# Notebook: a nanobody against a RelE/ParE-family toxin from Parabacteroides

The binder covers a mostly helical face of the target. The target's Leu15, Phe19, Val31, Phe34 and Leu38 make a greasy patch; Arg12, Asn16 and Asn35 add polar groups, and Asp39 and Glu42 add negative charge. Beside it runs a strand segment, His4 to Trp7. Toxins of this family typically cut messenger RNA or poison DNA gyrase.

Every structure and every verdict on binding here is computed, not measured at the bench.

Target sequence: MVTHLDWSAKARRNLNQIFVYYKKKSGQAAVRLFNKILDEAETLLIFPEAGKIEPLGEDMQICYRSLVIEKHFKLIYYSKNDAIRIVAIWDCRRNPSSFKQFVGK

Starting nanobody, the first baseline: DVQLQASGGGSVQAGGSLRLSCVASQNISGALWLGWYRQVPGSQRERVALINDYFTSYAGSVEGRFTISRDNAKNSIYLQMNNLKPEDSAVYYCRAALEREYWGQGTQVTVSS

In the starting model, the binder's CDR1 lies over the target's Trp7, Arg12 and Leu15, its CDR2 over Phe19, Val31 and Phe34, and its CDR3 along the strand segment. Binder Arg47 and Arg95 pair with the acidic residues. Each mutant below is compared with the running baseline.

## L32I + F55E + E101D

L32I + F55E + E101D within the binding region of the nanobody is predicted to disfavor binding to the target strongly. The baseline stays. Before the swaps, binder Leu32 (CDR1) lies against the target's Trp7, Arg12 and Leu15; Phe55 (CDR2) sits among Phe19, Val31 and Phe34; Glu101 (CDR3) touches Leu5 and hydrogen-bonds to Trp7. Afterwards the model finds no placement it trusts, so no new contacts can be read. F55E puts a charge where a greasy ring sat, which is a likely part of the trouble.

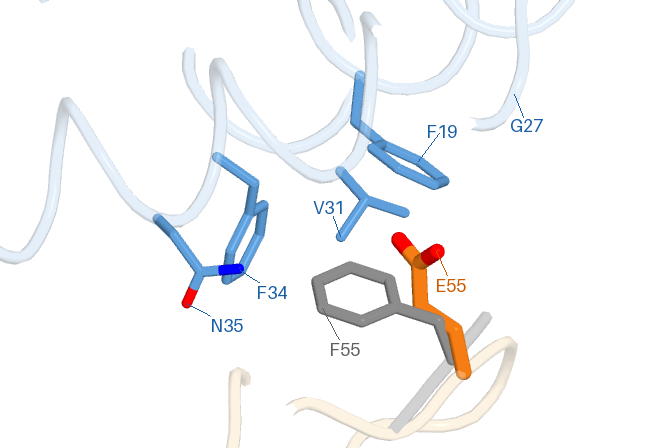
Close-up of F55E laid onto the earlier design's pose, with the old side chain gray, the new one orange and the target's residues, including Phe19, Val31 and Phe34, blue. Each close-up shows one of several predicted models, with close polar atoms joined by dashes; the discussion ignores those that don't recur across predictions.

## W33Y + F55Q + E101D

For W33Y + F55Q + E101D, predicted binding to the target is far lower, and the baseline stays. Binder Trp33 (CDR1) starts against the target's Phe34 and Leu38, and Phe55 fills the neighboring patch. With the swaps, the model again loses a dependable pose. Gln55 is uncharged but still polar, and probably a poor match for the target's Phe19, Val31 and Phe34. The other two swaps may contribute.

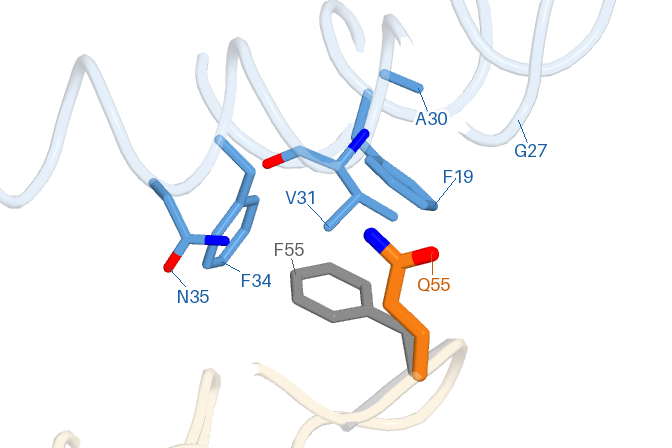
Close-up of F55Q laid onto the earlier design's pose, near the target's Phe19, Val31 and Phe34.

## A31W + F55H + R100G

Flagging A31W + F55H + R100G: probably much looser than the baseline, which is kept. Binder Ala31 (CDR1) only grazes the target's Arg12, while Arg100 (CDR3) rests on His4. Neither the bulky Trp31 nor the bare Gly100 can be placed reliably, and nor can His55. Histidine is a ring, but a smaller and more polar one than phenylalanine, so it may suit the greasy patch less well.

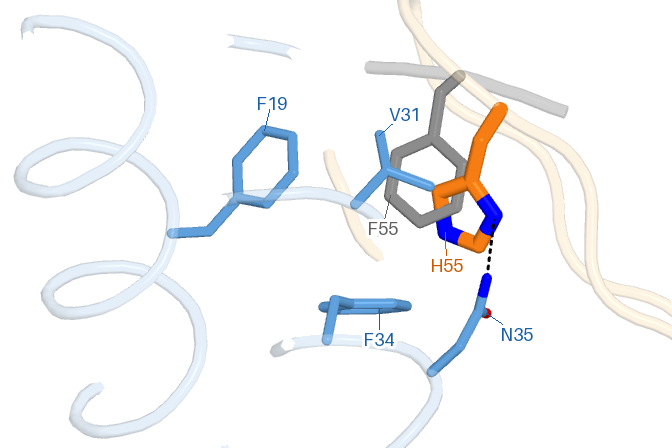
Close-up of F55H, with the target's Phe19, Val31, Phe34 and Asn35.

## A97N + E99P

Binder with A97N + E99P: a predicted hit comparable to the baseline, so the baseline stays. Both positions are in CDR3 and begin with only marginal contact, Ala97 near the target's Arg12 and Glu99 near Asp6, Trp7 and Arg12. After the swaps, Asn97 hydrogen-bonds to Arg12 and Pro99 rests against the same residue. These added contacts bring no predicted gain, and the model does not show what offsets them.

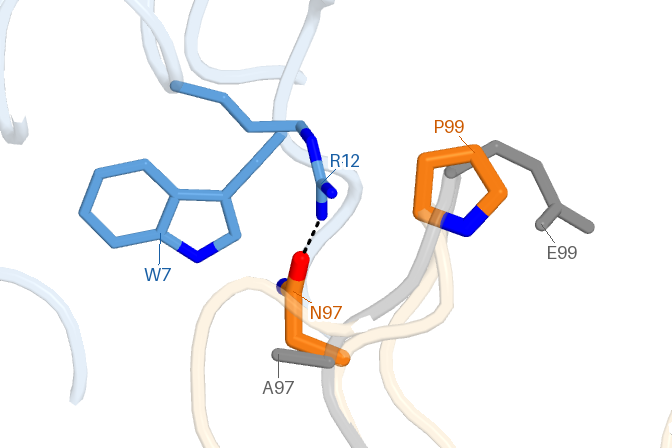
Close-up of A97N and E99P, with the target's Trp7 and Arg12.

## L32W + R95N + L98Y

L32W + R95N + L98Y within the binding region of the nanobody is predicted to have a roughly neutral influence on binding to the target. The baseline stays. The whole pose shifts: Trp32 moves onto the target's Arg12, Arg13 and Asn16, and binder Trp33 trades Leu38 for Arg12 and Leu15. Asn95 (CDR3) has no steady partner, so Arg95's salt bridge with Glu42 is gone. Residue 98 keeps its backbone hydrogen bond to Arg12. Gains and losses seem to balance, though the model cannot apportion them.

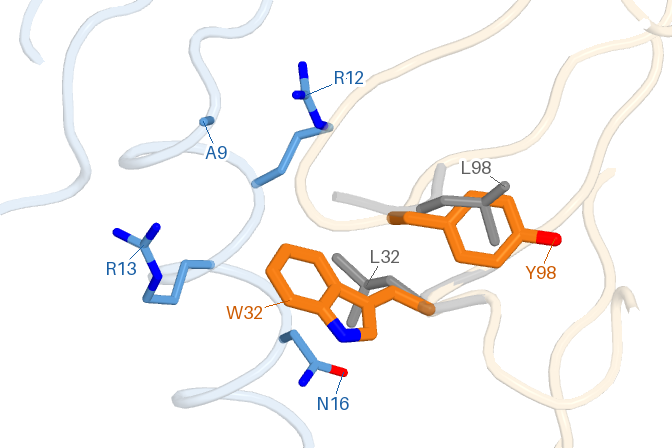
Close-up of L32W and L98Y with the old binder laid onto the new pose, near the target's Arg12, Arg13 and Asn16.

## L50F + R95S + E99G

For L50F + R95S + E99G, predicted binding to the target is far lower; the baseline holds. Binder Leu50 (CDR2) starts against the target's Phe34, Arg95 is paired with Glu42, and Glu99 makes only light contact. None of the replacements settles into a trusted position. Ser95 removes a positive charge facing Glu42, but R95N did the same in an even mutant, so that loss alone does not account for a drop this large. The contacts leave it unexplained.

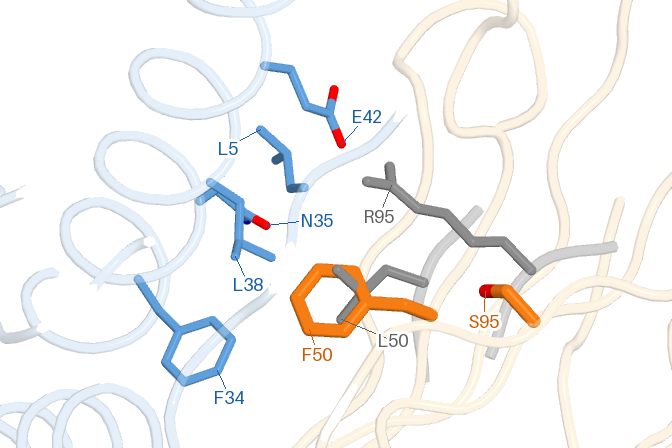
Close-up of L50F and R95S, with the target's Phe34, Leu38 and Glu42 among the residues drawn.

## W33I + R95N + E99Y

Flagging W33I + R95N + E99Y: probably much looser than the baseline, which stays. The swaps replace Trp33's aromatic surface against the target's Phe34 and Leu38, Arg95's charge pairing with Glu42, and Glu99's light touch near Trp7. The resulting pose is too uncertain to read. With three swaps made together and no contacts to compare, the cause stays open.

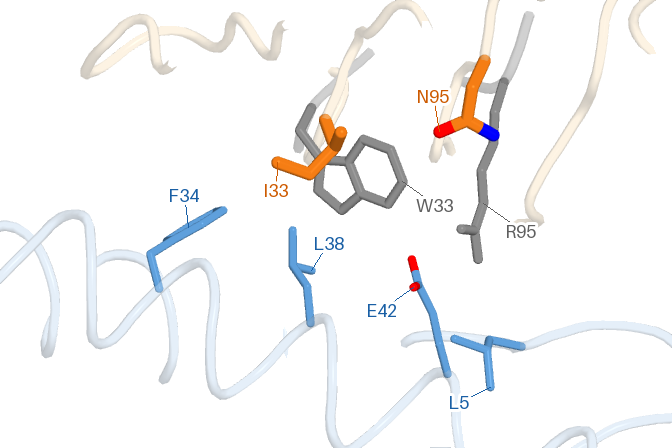
Close-up of W33I and R95N, with the target's Leu5, Phe34, Leu38 and Glu42.

## L50V + N52T + E101Q

Binder with L50V + N52T + E101Q: a weaker predicted hit than the baseline, which is kept. Val50 loses Leu50's hold on the target's Phe34, although Thr52, also in CDR2, now rests on that ring. In CDR3, Gln101 still lies against Leu5 and Trp7 but no longer hydrogen-bonds to Trp7. Valine is smaller than leucine, which may leave Phe34 less well covered.

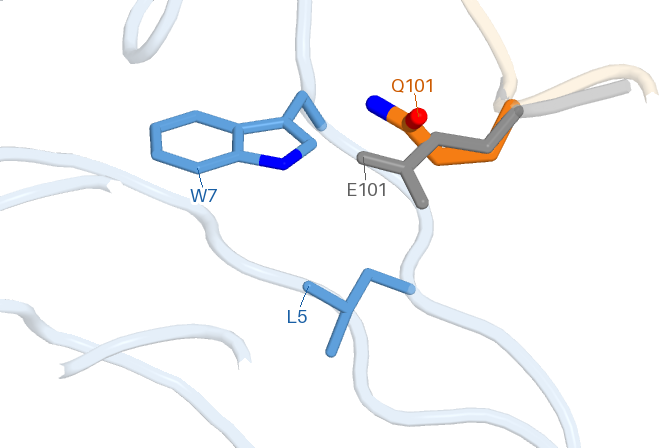
Close-up of E101Q, with the target's Leu5 and Trp7.

## G30S + L32F + W33A

G30S + L32F + W33A within the binding region of the nanobody is predicted to favor binding to the target, and this mutant becomes the new baseline. All three swaps are in CDR1. Residue 30 gives up its backbone hydrogen bond to the target's Arg12, and Ala33 only brushes Phe34 and Leu38 where Trp33 lay firmly. Phe32 covers the same Trp7, Arg12 and Leu15 as Leu32 did, and the backbones of binder Glu99 and the target's Trp7 now hydrogen-bond. Phenylalanine's larger, aromatic side chain may suit this spot, but the swaps were not separated.

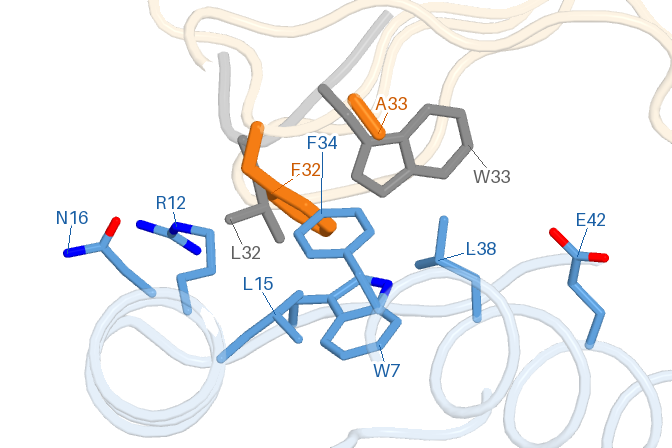
Close-up of L32F and W33A, with the target's Trp7, Arg12, Leu15, Phe34 and Leu38 among the residues drawn.

## F32L + S57E

For F32L + S57E, predicted binding to the target is far lower, and the baseline stays. The first swap returns position 32 to leucine. The second replaces Ser57 (CDR2), which hydrogen-bonds to the target's Asn35, with a larger, charged residue. The model no longer gives a dependable pose. Losing the aromatic ring and gaining a negative charge could each matter; this mutant cannot tell them apart.

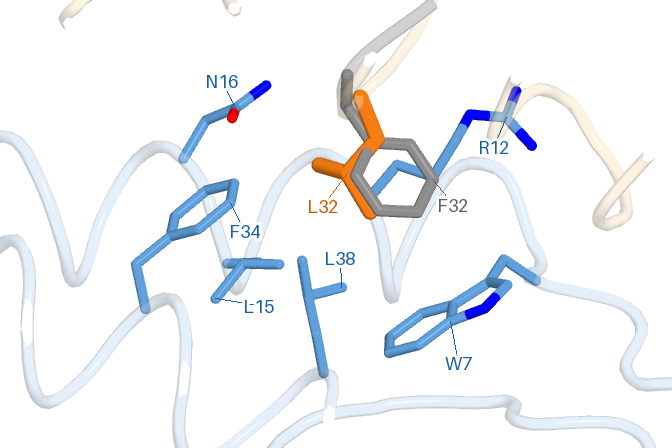
Close-up of F32L, with the target's Trp7, Arg12, Leu15 and Phe34 among the residues drawn.

## L50I + S57T + R95S

Flagging L50I + S57T + R95S: probably looser than the baseline, which holds. Thr57 keeps the hydrogen bond to the target's Asn35, but Ile50 loses Phe34 and Ser95 loses Glu42. Binder Arg47 (framework) also drops its hydrogen bonds to Asn35, and Glu101 gives up Trp7 and ends near Glu42. Two negative charges so close together probably repel, which offers one reason for the decline.

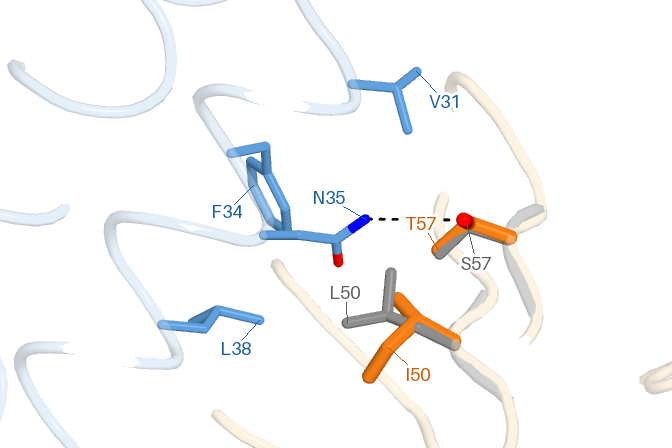
Close-up of L50I and S57T, with the target's Val31, Phe34, Asn35 and Leu38.

## F32L + Y54F + S57D

Binder with F32L + Y54F + S57D: a much weaker predicted hit than the baseline, which stays. Here the new contacts are readable, and many look sound. Leu32 keeps the target's Trp7, Arg12 and Leu15 and adds Phe34; Phe54 (CDR2) loses Tyr54's hydrogen bond to Asn16 but still rests there; Asp57 keeps Asn35 and reaches Val31. Binder Tyr37 (framework) lets go of Glu42. A charged Asp57 against greasy Val31 is a plausible cost, though the contacts do not fully explain so large a fall.

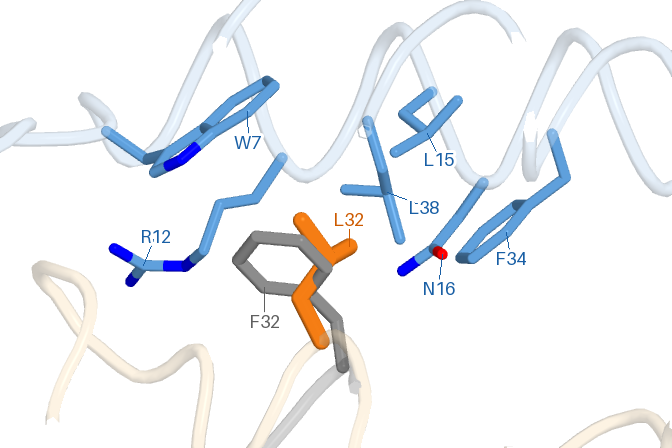
Close-up of F32L in this mutant, with the target's Trp7, Arg12, Leu15 and Phe34 among the residues drawn.

## Y54R + L98A + R100Y

Y54R + L98A + R100Y within the binding region of the nanobody is predicted to have a nearly neutral influence on binding to the target. The baseline is unchanged. Arg54 keeps both the hydrogen bond to the target's Asn16 and the contact with Phe19. Ala98 grazes Trp7 and Arg12 much as Leu98 did. Tyr100 leaves His4 and rests on Asp6 instead. With most contacts kept or exchanged, an even result is unsurprising.

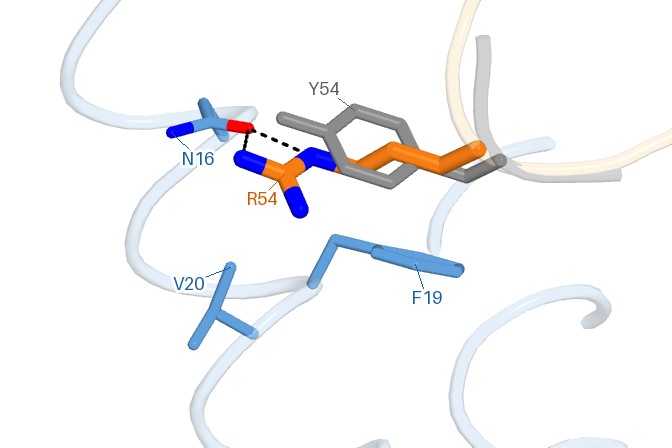
Close-up of Y54R, with the target's Asn16, Phe19 and Val20.

## Y54R + F55V + L98F

For Y54R + F55V + L98F, predicted binding to the target is far lower; the baseline stays. Arg54 again holds the target's Asn16 and Phe19, and Phe98 still makes only glancing contact. Val55 touches the same Phe19, Val31 and Phe34 as Phe55 did. Binder Glu99 gains a salt bridge with Arg85, while Glu101 loses its hydrogen bond to Trp7. Valine is smaller and has no ring, so it may fill the greasy patch less fully, but the contact changes look modest beside the size of the drop.

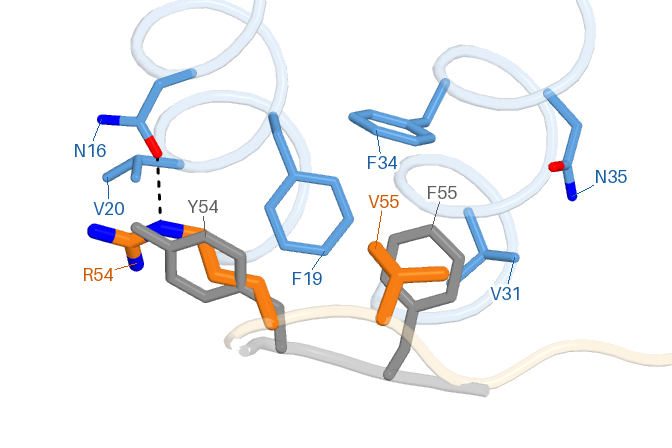
Close-up of Y54R and F55V, with the target's Asn16, Phe19, Val31 and Phe34 among the residues drawn.

## Y54W + S57L + E101V

Flagging Y54W + S57L + E101V: probably tighter than the baseline, so this mutant takes its place. Several polar contacts go: Trp54 still rests on the target's Asn16 and Phe19 but without the hydrogen bond, Leu57 swaps Asn35 for Val31, and Val101 no longer touches Trp7. Val101 does keep its backbone pairing with Leu5 and its contact there. Elsewhere, binder Phe32 reaches Leu38 and Arg100 reaches Asp6, while Tyr37 loses Glu42. Greasier side chains beside Val31 and Leu5 may explain the gain, with credit shared among the three.

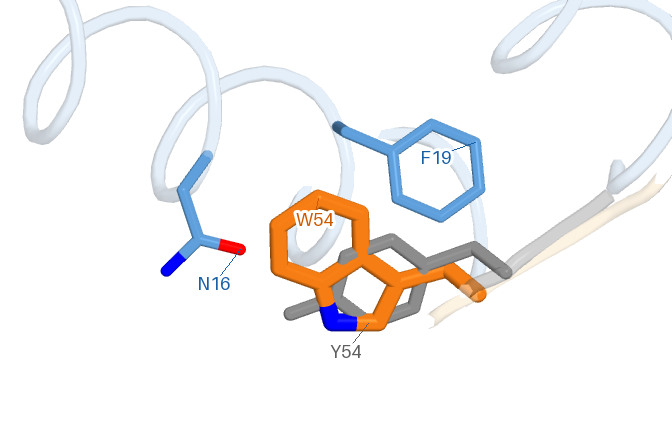
Close-up of Y54W, with the target's Asn16 and Phe19.

## E99L + R100K

Binder with E99L + R100K: a much weaker predicted hit than the baseline, which is kept. Both residues are in CDR3. Glu99 starts with a backbone-to-backbone hydrogen bond to the target's Trp7, and Arg100 lies on His4 and Asp6 with a salt bridge to Asp6. No trustworthy pose follows the swaps. Lysine keeps the positive charge and Glu99's bond came from its backbone, so the old contacts do not explain the fall.

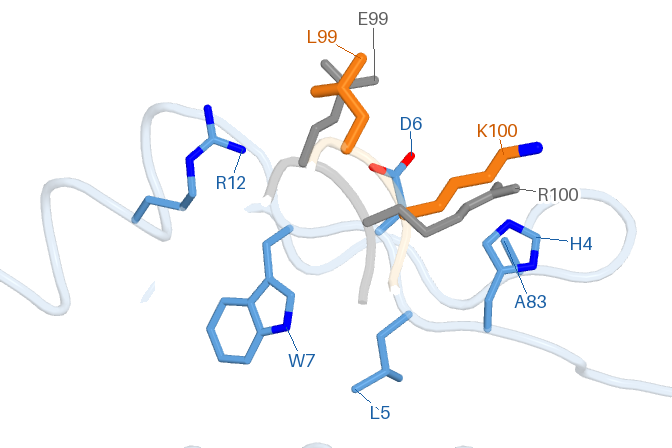
Close-up of E99L and R100K, with the target's His4, Asp6, Trp7 and Arg12 among the residues drawn.

## F32N + F55V

F32N + F55V within the binding region of the nanobody is predicted to disfavor binding to the target strongly, and the baseline stays. Phe32 starts against the target's Trp7, Arg12, Leu15 and Leu38, and Phe55 against Phe19, Val31 and Phe34. The model cannot place either replacement with confidence. Both swaps remove an aromatic ring, and Asn32 is also polar, so greasy contact is probably lost at two places together.

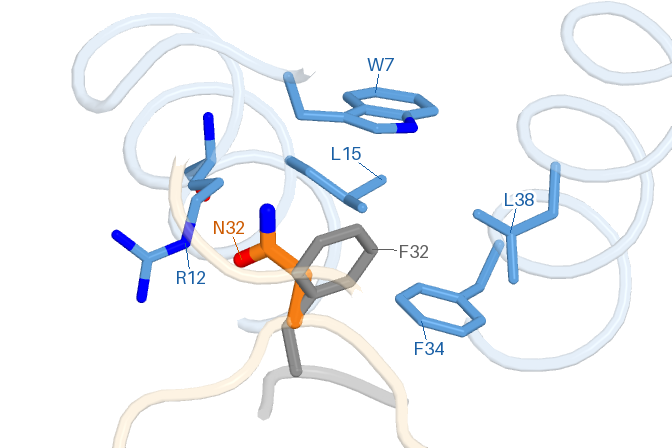
Close-up of F32N, with the target's Trp7, Arg12, Leu15, Phe34 and Leu38.

## L50N + L57Q

For L50N + L57Q, predicted binding to the target is higher, and this mutant becomes the baseline. Both positions are in CDR2. Leu50 had only brushed the target's Asn35 and Leu38; Asn50 hydrogen-bonds to Asn35. Gln57 keeps Leu57's contact with Val31 and also hydrogen-bonds to Asn35. Uncharged polar side chains probably suit a polar target residue here, though the pair was tried only together.

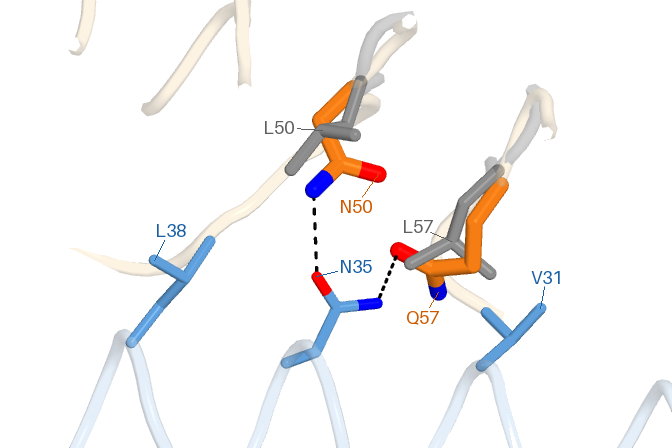
Close-up of L50N and L57Q, with the target's Val31, Asn35 and Leu38.

## The final design

The last baseline is the overall best, predicted to be far better than the starting nanobody. It carries G30S, L32F, W33A, L50N, Y54W, S57Q and E101V.

Final nanobody sequence: DVQLQASGGGSVQAGGSLRLSCVASQNISSAFALGWYRQVPGSQRERVANINDWFTQYAGSVEGRFTISRDNAKNSIYLQMNNLKPEDSAVYYCRAALERVYWGQGTQVTVSS

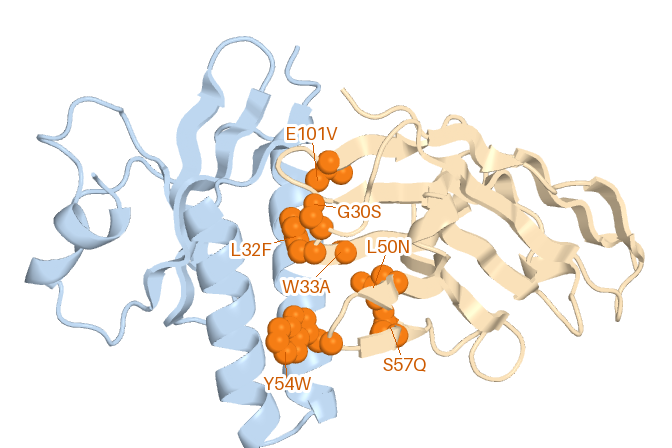
The whole final complex, with the target pale blue, the binder pale orange and the side chains that differ from the start shown as orange spheres.

## What this target wants from a binder

The predictions favor aromatic rings at two binder positions. Phe55 sits among the target's Phe19, Val31 and Phe34, and every mutant that replaced it, with Glu, Gln, His or Val, fell far behind, though always with other swaps present. Phe32 covers Trp7, Arg12, Leu15 and Leu38; it arrived in an improved mutant, and those that replaced it with Leu or Asn did much worse, again in company. At position 54, Trp appears in the best design, while Arg gave one even result and one poor one.

Around the target's Asn35, the predictions favor uncharged polar side chains, Asn50 and Gln57, with Gln57 also touching Val31. Acidic residues at 57 are best avoided, since both mutants carrying them fell sharply. Val, Ile and Phe at 50 also appeared only in losing mutants.

Along the strand segment, Val101 suits Leu5 better than the acidic or amide residues tried there, as far as grouped swaps can show. Arg100 pairs with Asp6 in the final model; Tyr was tolerated there in an earlier baseline, while the mutants with Gly and Lys did badly. Glu99 is worth keeping for now: Pro was neutral, but Gly, Tyr and Leu all came with large losses. Position 98 looks more forgiving.

Positive charge also has a place opposite the target's acidic residues, where Arg47 meets Asp39 and Arg95 meets Glu42. Arg47 was never varied, and losing Arg95 was neutral in one mutant and accompanied losses in three, so its worth remains uncertain.